# Fitting an antibody to the strands and helical flank of a YlxP-like protein

This site on a YlxP-like protein from Chloroflexota poses a problem of mixed chemistry. Its strands expose hydrophobic and aromatic side chains among small polar ones, and the loops and helical flank beside them carry several carboxylates. A binder must cover the nonpolar patches while giving each polar group either a partner or access to water.

The target sequence is: MTVGLLSLHILIPGCRSLKEKRSRIKPLIARLRKEFNVSVAEMDYQDTWQEALLMVATVSNHQDHSQRSLQAVTDWIERCWPDVTIVNDTYEFL

The starting binder is an antibody Fv with these heavy-chain and light-chain sequences: VH: EVQLVESGGGLVQPGGSLRLSCAASGFTLTFYSLSWVRQAPGKGLEWVASIRIGKGKTDYADSVKGRFTISADTSKNTAYLQMNSLRAEDTAVYYCARLVTFPGLKMLWGQGTLVTVSS VL: DIQMTQSPSSLSASVGDRVTITCRASQDNGGIFAWYQQKPGKAPKLLIYSINRLQSGVPSRFSGSGSGTDFTLTISSLQPEDFATYYCQQLYSNTSTFGQGTKVEIK

A model of the two together, with the target as the first chain:
Amino acid sequence: MTVGLLSLHILIPGCRSLKEKRSRIKPLIARLRKEFNVSVAEMDYQDTWQEALLMVATVSNHQDHSQRSLQAVTDWIERCWPDVTIVNDTYEFL
Amino acid sequence: EVQLVESGGGLVQPGGSLRLSCAASGFTLTFYSLSWVRQAPGKGLEWVASIRIGKGKTDYADSVKGRFTISADTSKNTAYLQMNSLRAEDTAVYYCARLVTFPGLKMLWGQGTLVTVSS
Amino acid sequence: DIQMTQSPSSLSASVGDRVTITCRASQDNGGIFAWYQQKPGKAPKLLIYSINRLQSGVPSRFSGSGSGTDFTLTISSLQPEDFATYYCQQLYSNTSTFGQGTKVEIK
Repeated sequence: MTVGLLSLHILIPGCRSLKEKRSRIKPLIARLRKEFNVSVAEMDYQDTWQEALLMVATVSNHQDHSQRSLQAVTDWIERCWPDVTIVNDTYEFL
Repeated sequence: EVQLVESGGGLVQPGGSLRLSCAASGFTLTFYSLSWVRQAPGKGLEWVASIRIGKGKTDYADSVKGRFTISADTSKNTAYLQMNSLRAEDTAVYYCARLVTFPGLKMLWGQGTLVTVSS
Repeated sequence: DIQMTQSPSSLSASVGDRVTITCRASQDNGGIFAWYQQKPGKAPKLLIYSINRLQSGVPSRFSGSGSGTDFTLTISSLQPEDFATYYCQQLYSNTSTFGQGTKVEIK
């Protein structure tokens, strides 16, 4: 039994307000939940315009499945969501 | 305890090659980004290369592009910097560093290994 | 393509002085800024990350600020142990750039 955690530090280039940040991040979070059946939350930088820390979680019987699922999330963001830049992606399995 | 230990530094002649190693313990290297940063004697810090190990994505400073290759062997929990066509200006202490995202973005550094390029 | 310019290159100050070091990026790419302290013969030590966040174990006399292309490290009351060289760093995507450093000498 494995809980997989992906920590994503994201830049939002050119973002100039918290309102703009919300409009750019909330659709991303919603799409990740729908597309990958994962839990997603913004964990830090809520009051910062150009940064977000997202945590993505999944549960699986096997670490390999959890790892592949979380790596697919980062691949998809980089391919399909060019509005943001991933500075770092860190994976943990509990 | 989380550790990064660099090795493989030494004296090498110009035009030569050297491979640095960065052995990780206390964490699984596959799950992190790793960077090499160097410091020439009496000079400042210079970023050299980075790898997102789980993705295999690499990036290099212009000063080393085409001569240096960053890589990792996840089975040995070790990252490498292959340095070819070495020049005197590559003389430096080479640090490896792990990029940590949670609870905040930071680099955690090893102790460094000295590379001297001299005739 | 980003250049990071620190100023001053060096300074001398007395214990108790307020010290300000600035770092200017050549363009605003939205990168993440950090500050490091380095003493002779040691690896760099992280002081400030994400512009203004204090690293655990770092004294509260250190603070960071800035936006756009201009960033500042402030030491509110300089102590003898603060003799060191200070570097700013920008992280953007999978790349990084350091400033050239500022040497702080205690009178």

Residues are numbered sequentially along each chain, not by an antibody convention. All structures and outcomes here come from computational prediction and assessment of the binding interface, not from measurement. Each design is made from, and compared with, the best one so far, called the reference.

## The strand surface and its rim

The first design carries light-chain G30L in CDR-L1, where the original glycine only grazes target Leu11 and Gln50. It underperforms the starting reference in silico. No reliable binding pose emerges, so the leucine's contacts are unknown. The loop may lack room for a side chain here, or may need a backbone conformation that glycine adopts most easily.

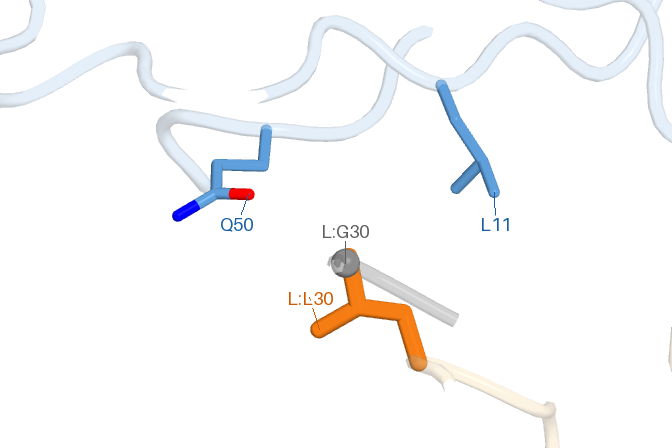
Light-chain G30L beside target Leu11 and Gln50, with the old side chain in gray, the new one in orange and target residues in blue. These views use one predicted model apiece and draw its polar contacts as dashes; the text counts only contacts that most of the models share.

Heavy-chain T101F changes a CDR-H3 threonine that rests against target Ser7 and His9 and hydrogen-bonds to target Asn88 and Thr90. The modelled interface deteriorates, and threonine stays. The mutant cannot be placed on the target with confidence. Phenylalanine is much larger and has no hydroxyl, so it probably crowds this polar patch while leaving its hydrogen-bonding groups unanswered.

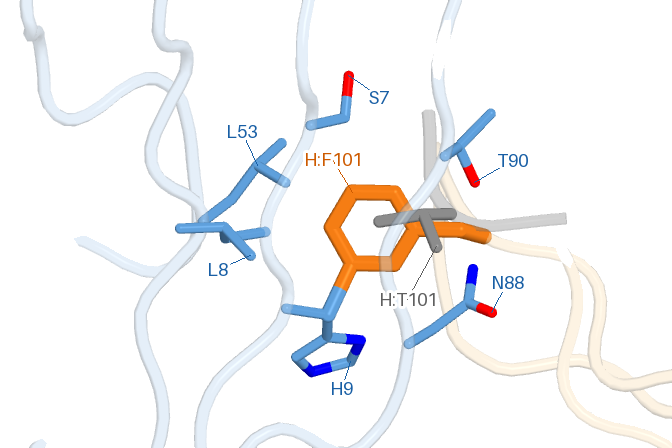
Heavy-chain T101F among target Ser7, His9, Asn88 and Thr90.

In CDR-H1, heavy-chain Tyr32 lies against target Thr90, and Y32L exchanges its ring for a branched aliphatic group. This design underperforms in silico and is set aside. Its predicted pose is too uncertain to interpret, but the result suggests that hydrophobicity alone does not replace tyrosine's flat ring or hydroxyl.

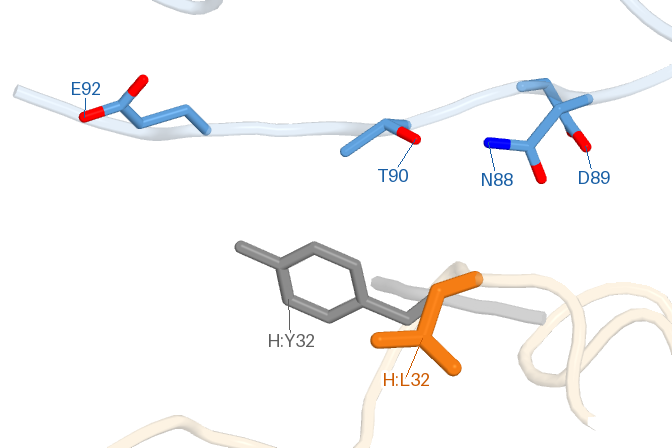
Heavy-chain Y32L with target Asn88, Asp89, Thr90 and Glu92.

Heavy-chain V100G removes a CDR-H3 side chain that makes only marginal contact with target Asn88. The modelled interface improves, and this design becomes the reference. The glycine just brushes target Asn88 and Thr90. Meanwhile, heavy-chain Thr101 loses its packing against target Ser7 and its hydrogen bond to Asn88, and light-chain Ser50 no longer leans on target Tyr45. These contacts do not explain the gain, although glycine may let the loop settle with less strain.

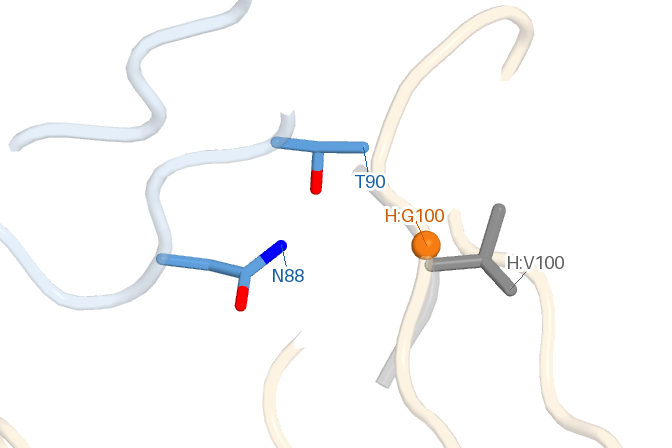
Heavy-chain V100G near target Asn88 and Thr90.

With V100G in place, heavy-chain L99D puts a carboxylate where leucine sits against target Asn88. The design underperforms the reference in silico, so leucine is retained. No dependable complex is predicted. Aspartate is costly to remove from water, and this position may be too sheltered to accommodate it.

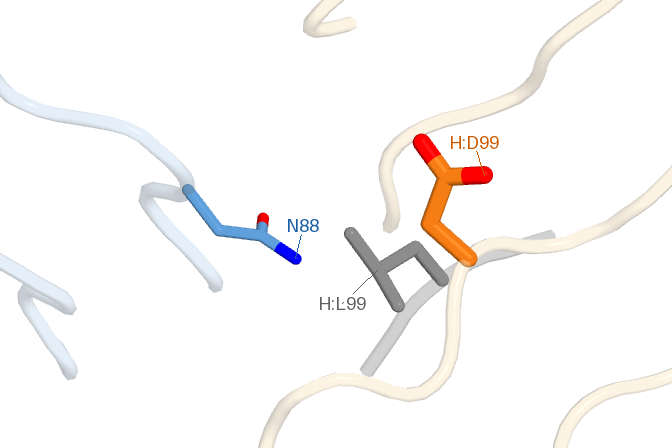
Heavy-chain L99D next to target Asn88.

## The flanks of the site

Heavy-chain Lys55, in CDR-H2, hydrogen-bonds to target Thr74 and the backbone of Gln71, and forms a salt bridge with target Asp75. The mutation K55D reverses its charge. The modelled interface deteriorates sharply, and the reference stands. Although the mutant has no trustworthy pose, repulsion is a reasonable inference, because the new carboxylate would face target Asp75, with Glu78 and Asp89 in the same region.

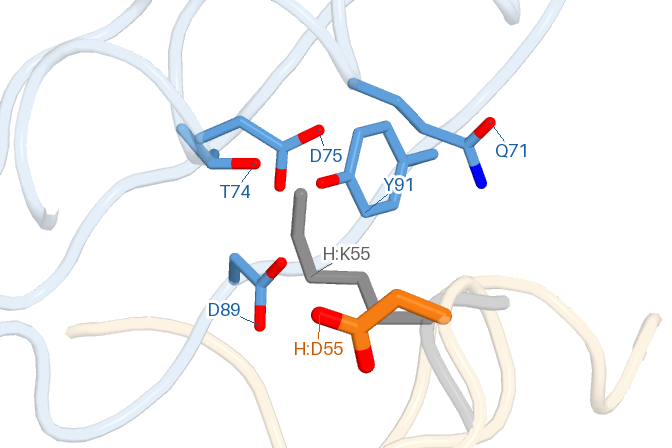
Heavy-chain K55D laid onto the reference pose, with target Gln71, Thr74, Asp75 and Asp89.

Heavy-chain F31G strips the ring from a CDR-H1 residue that packs against target Tyr91 and Phe93 and shares a backbone-to-backbone hydrogen bond with Tyr91. In silico, the design performs about as well as the reference, which keeps its phenylalanine. The backbone bond survives. Heavy-chain Tyr32 gains a hydrogen bond to target Glu92, and heavy-chain Thr101 gains packing against target Ser7 and Leu8. Against this, heavy-chain Lys55 and light-chain Ser50 lose hydrogen bonds to target Thr74 and Glu51, respectively, and light-chain Ile32 leaves target His9. The ring appears dispensable in this setting, perhaps because adjustments elsewhere offset its loss.

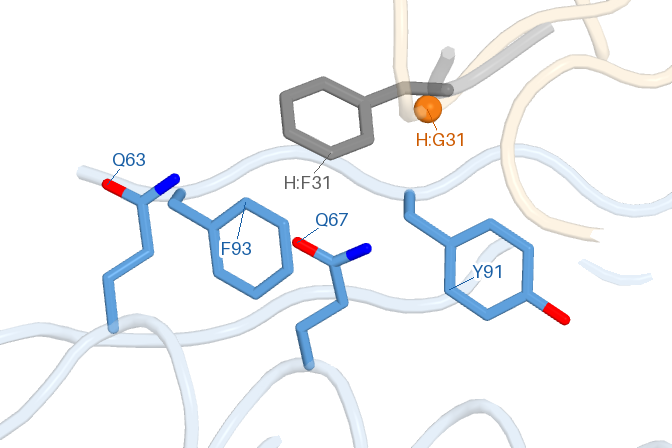
Heavy-chain F31G with target Gln63, Gln67, Tyr91 and Phe93.

In CDR-L2, light-chain S50D replaces a serine that hydrogen-bonds to target Glu51. This design underperforms by a wide margin in silico and is dropped. Its position on the target is unresolved. A serine hydroxyl can donate a hydrogen bond to glutamate, whereas aspartate would probably set one negative charge against another.

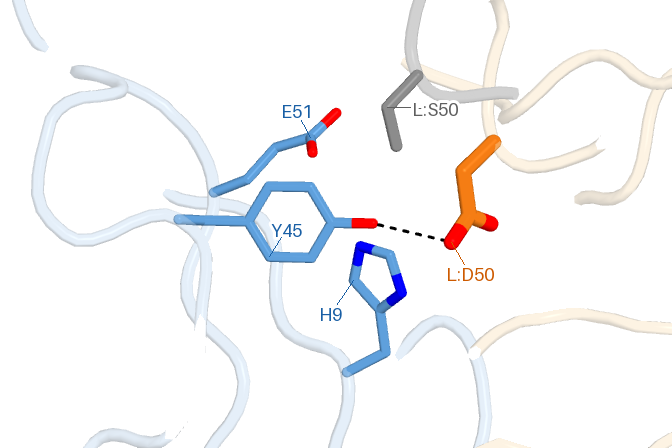
Light-chain S50D beside target His9, Tyr45 and Glu51.

Light-chain G30K places a long, positively charged side chain at the glycine that skims target Leu11 and Gln50. The modelled interface deteriorates greatly, and glycine remains. There is no credible pose from which to read new contacts. Since leucine and lysine both fare poorly despite their different chemistry, limited space or backbone geometry is the likeliest shared cause.

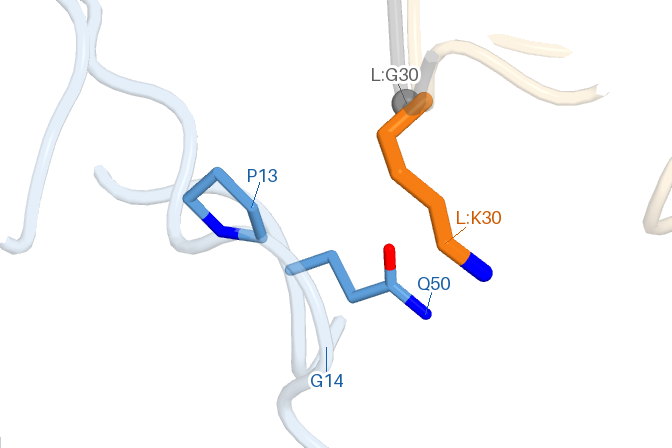
Light-chain G30K near target Pro13, Gly14 and Gln50.

## The base of CDR-H3

Heavy-chain M107E introduces a charge in place of a methionine that has no persistent contact with the target. The design strongly outperforms the reference in silico, so heavy-chain V100G/M107E is carried forward.

The glutamate makes no lasting target contact either, but other parts of the loop change partners. Heavy-chain Thr101 gains a backbone hydrogen bond to target His9 and recovers its hydrogen bond to Asn88, while heavy-chain Phe102 gains contact with target Ser7 and loses it with Met43. Heavy-chain Leu99 stops packing against target Asn88, and heavy-chain Lys55 loses its hydrogen bond to target Thr74. The benefit is presumably indirect, with the base of the loop influencing how its tip meets the strands.

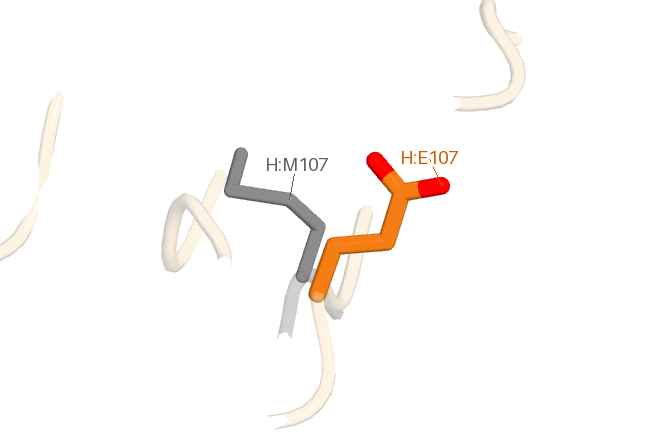
Heavy-chain M107E, with no target residue close enough to be drawn.

## CDR-H2 and the helical flank

In the current reference, heavy-chain Lys55 lies against target Thr74 and forms salt bridges with Asp75 and Glu78. K55T substitutes a short, neutral side chain. The modelled interface improves, and the mutation joins the reference. Threonine packs against target Thr74 and Asp75. Farther away, light-chain Tyr92 gains packing and a hydrogen bond with target Thr85, while light-chain Leu91 loses touch with target Val87. A positive charge is evidently not required here, which suggests that K55D suffers mainly from the negative charge it adds. Threonine may cost less to immobilize and desolvate than lysine.

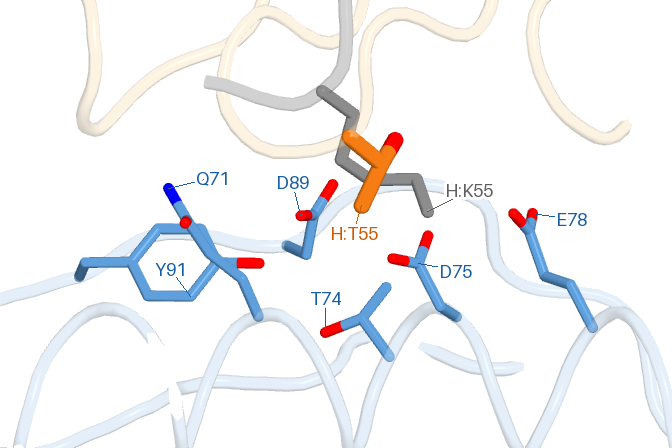
Heavy-chain K55T with target Gln71, Thr74, Asp75 and Glu78.

The neighbouring heavy-chain Gly54 uses its backbone to hydrogen-bond to target Gln71, and G54L gives it a hydrophobic side chain. This design outperforms the reference in silico and replaces it. Leucine preserves the backbone bond and nestles against target Gln67, Gln71 and Tyr91. Light-chain Leu91 regains target Val87, although light-chain Tyr92 loses its contacts with target Thr85 and heavy-chain Thr55 leaves target Asp75. The likely advantage is that leucine covers a surface that glycine leaves open.

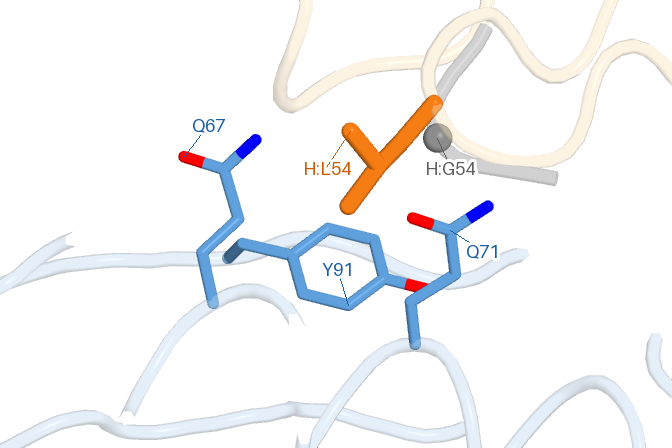
Heavy-chain G54L beside target Gln67, Gln71 and Tyr91.

## Aromatic and charged contacts of the heavy chain

Heavy-chain F31K alters the phenylalanine that now touches target Gln67, Tyr91 and Phe93 and still pairs with the backbone of Tyr91. A large deterioration of the modelled interface follows, and the mutation is not kept. Lysine retains the backbone bond and packing with target Tyr91 and adds a salt bridge to Glu92, but gives up Gln67 and Phe93. Elsewhere, heavy-chain Arg52 gains a hydrogen bond to the backbone of target Ile86, heavy-chain Phe102 trades target Thr90 for Tyr45, and light-chain Leu91 loses target Val87.

Because glycine is tolerated here, albeit in an earlier reference, loss of the ring is unlikely to be the whole explanation. A charge beside this aromatic patch may cost more than the salt bridge repays.

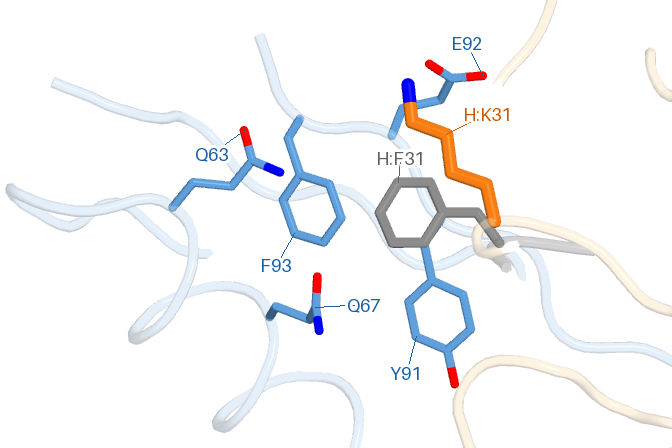
Heavy-chain F31K with target Gln67, Tyr91, Glu92 and Phe93.

Heavy-chain Y32E puts an acid in place of the tyrosine resting on target Thr90. The design underperforms in silico, leaving the reference unchanged. Glutamate scarcely reaches target Thr90. Together with Y32L, this suggests that the broad ring supplies a fit that neither replacement reproduces.

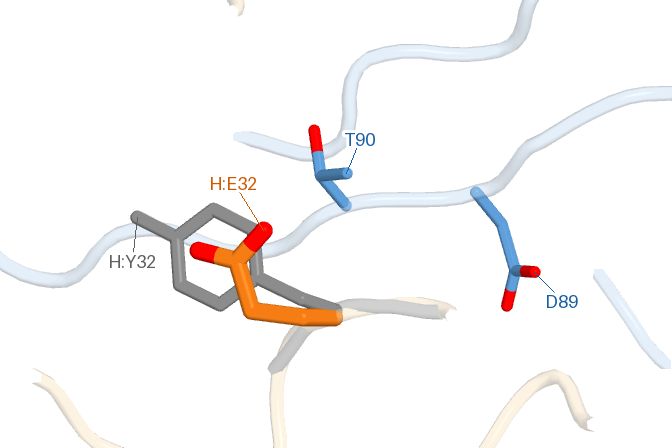
Heavy-chain Y32E near target Asp89 and Thr90.

In CDR-H3, heavy-chain Pro103 sits against the ring of target Tyr45. With P103I, the modelled interface deteriorates, so proline is kept. Isoleucine contacts target Asp44 instead. Heavy-chain Thr101 loses its backbone hydrogen bond to target His9 and its hydrogen bond to Asn88, and heavy-chain Phe102 loses target Thr90. Proline's constrained backbone probably helps hold these neighbours in position.

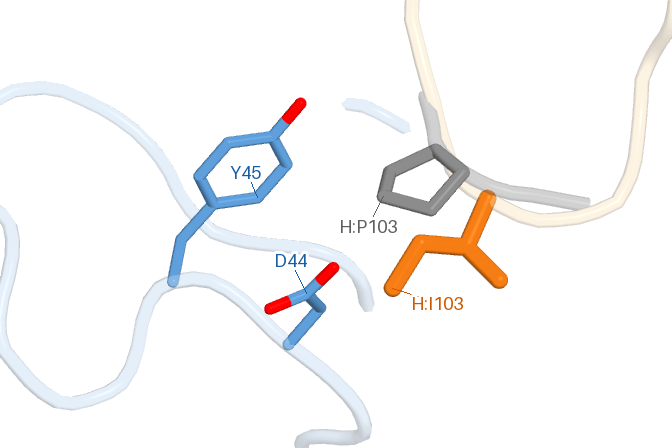
Heavy-chain P103I beside target Asp44 and Tyr45.

Heavy-chain R52T shortens and neutralizes a CDR-H2 arginine that forms salt bridges with target Glu78 and Asp89 and lies along Ile86. The design underperforms severely in silico and is discarded. No convincing pose is found. Threonine can neither span the distance to these carboxylates nor balance their charge, which probably accounts for the loss. The contrast with K55T shows that nearby salt bridges can differ greatly in predicted value.

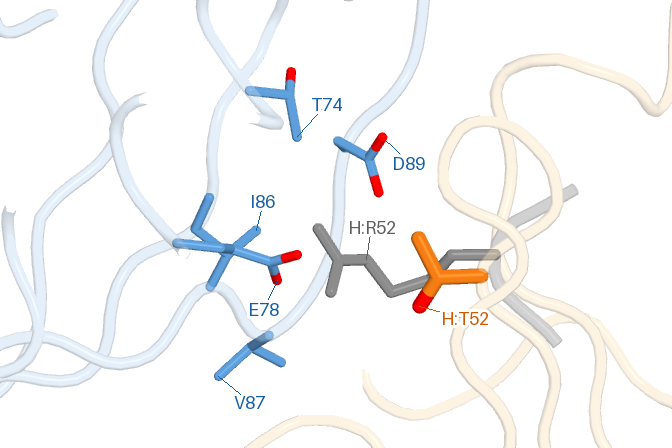
Heavy-chain R52T laid onto the reference pose, with target Glu78, Ile86 and Asp89.

## The whole interface

The best design overall carries heavy-chain G54L/K55T/V100G/M107E and an unchanged light chain. It far outperforms the starting design in silico, and its interface is predicted with confidence.

Its sequences are: VH: EVQLVESGGGLVQPGGSLRLSCAASGFTLTFYSLSWVRQAPGKGLEWVASIRILTGKTDYADSVKGRFTISADTSKNTAYLQMNSLRAEDTAVYYCARLGTFPGLKELWGQGTLVTVSS VL: DIQMTQSPSSLSASVGDRVTITCRASQDNGGIFAWYQQKPGKAPKLLIYSINRLQSGVPSRFSGSGSGTDFTLTISSLQPEDFATYYCQQLYSNTSTFGQGTKVEIK

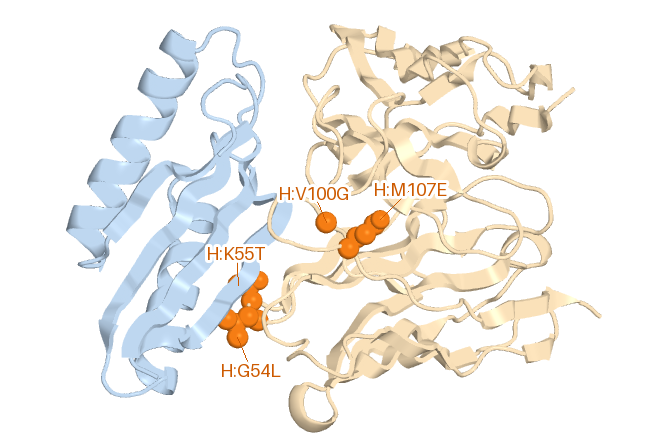
The whole final complex, with the target in pale blue, the binder in pale orange and the side chains that differ from the start as orange spheres.

On the target's strands, the predictions favor a small hydrogen-bonding residue surrounded by rings. Heavy-chain Thr101 bonds to target His9 and Asn88, heavy-chain Phe102 covers target Ser7, His9, Leu53 and Thr90, and heavy-chain Tyr32 also meets Thr90. Heavy-chain Pro103 rests on target Tyr45, while glycine at heavy-chain 100 and glutamate at 107 seem to help indirectly. Heavy-chain 31 pairs with the backbone of target Tyr91, whether it is phenylalanine or glycine.

Along the helical flank, the predictions favor arginine at heavy-chain 52 for target Glu78 and Asp89, leucine at heavy-chain 54 for target Gln67, Gln71 and Tyr91, and a compact, neutral threonine at heavy-chain 55 for target Thr74. At the other edge, light-chain Ser50 offers a hydroxyl to target Glu51. Light-chain Arg53 pairs with target Asp44 and Asp47, and light-chain Ile32 and Tyr92 cover target Leu11, though no mutation tests these last three binder residues.

The computed results argue against acids at heavy-chain 32, 55 and 99 or light-chain 50, lysine at heavy-chain 31, and added bulk at heavy-chain 101 or light-chain 30. They also favor leaving heavy-chain Tyr32, Arg52 and Pro103 in place.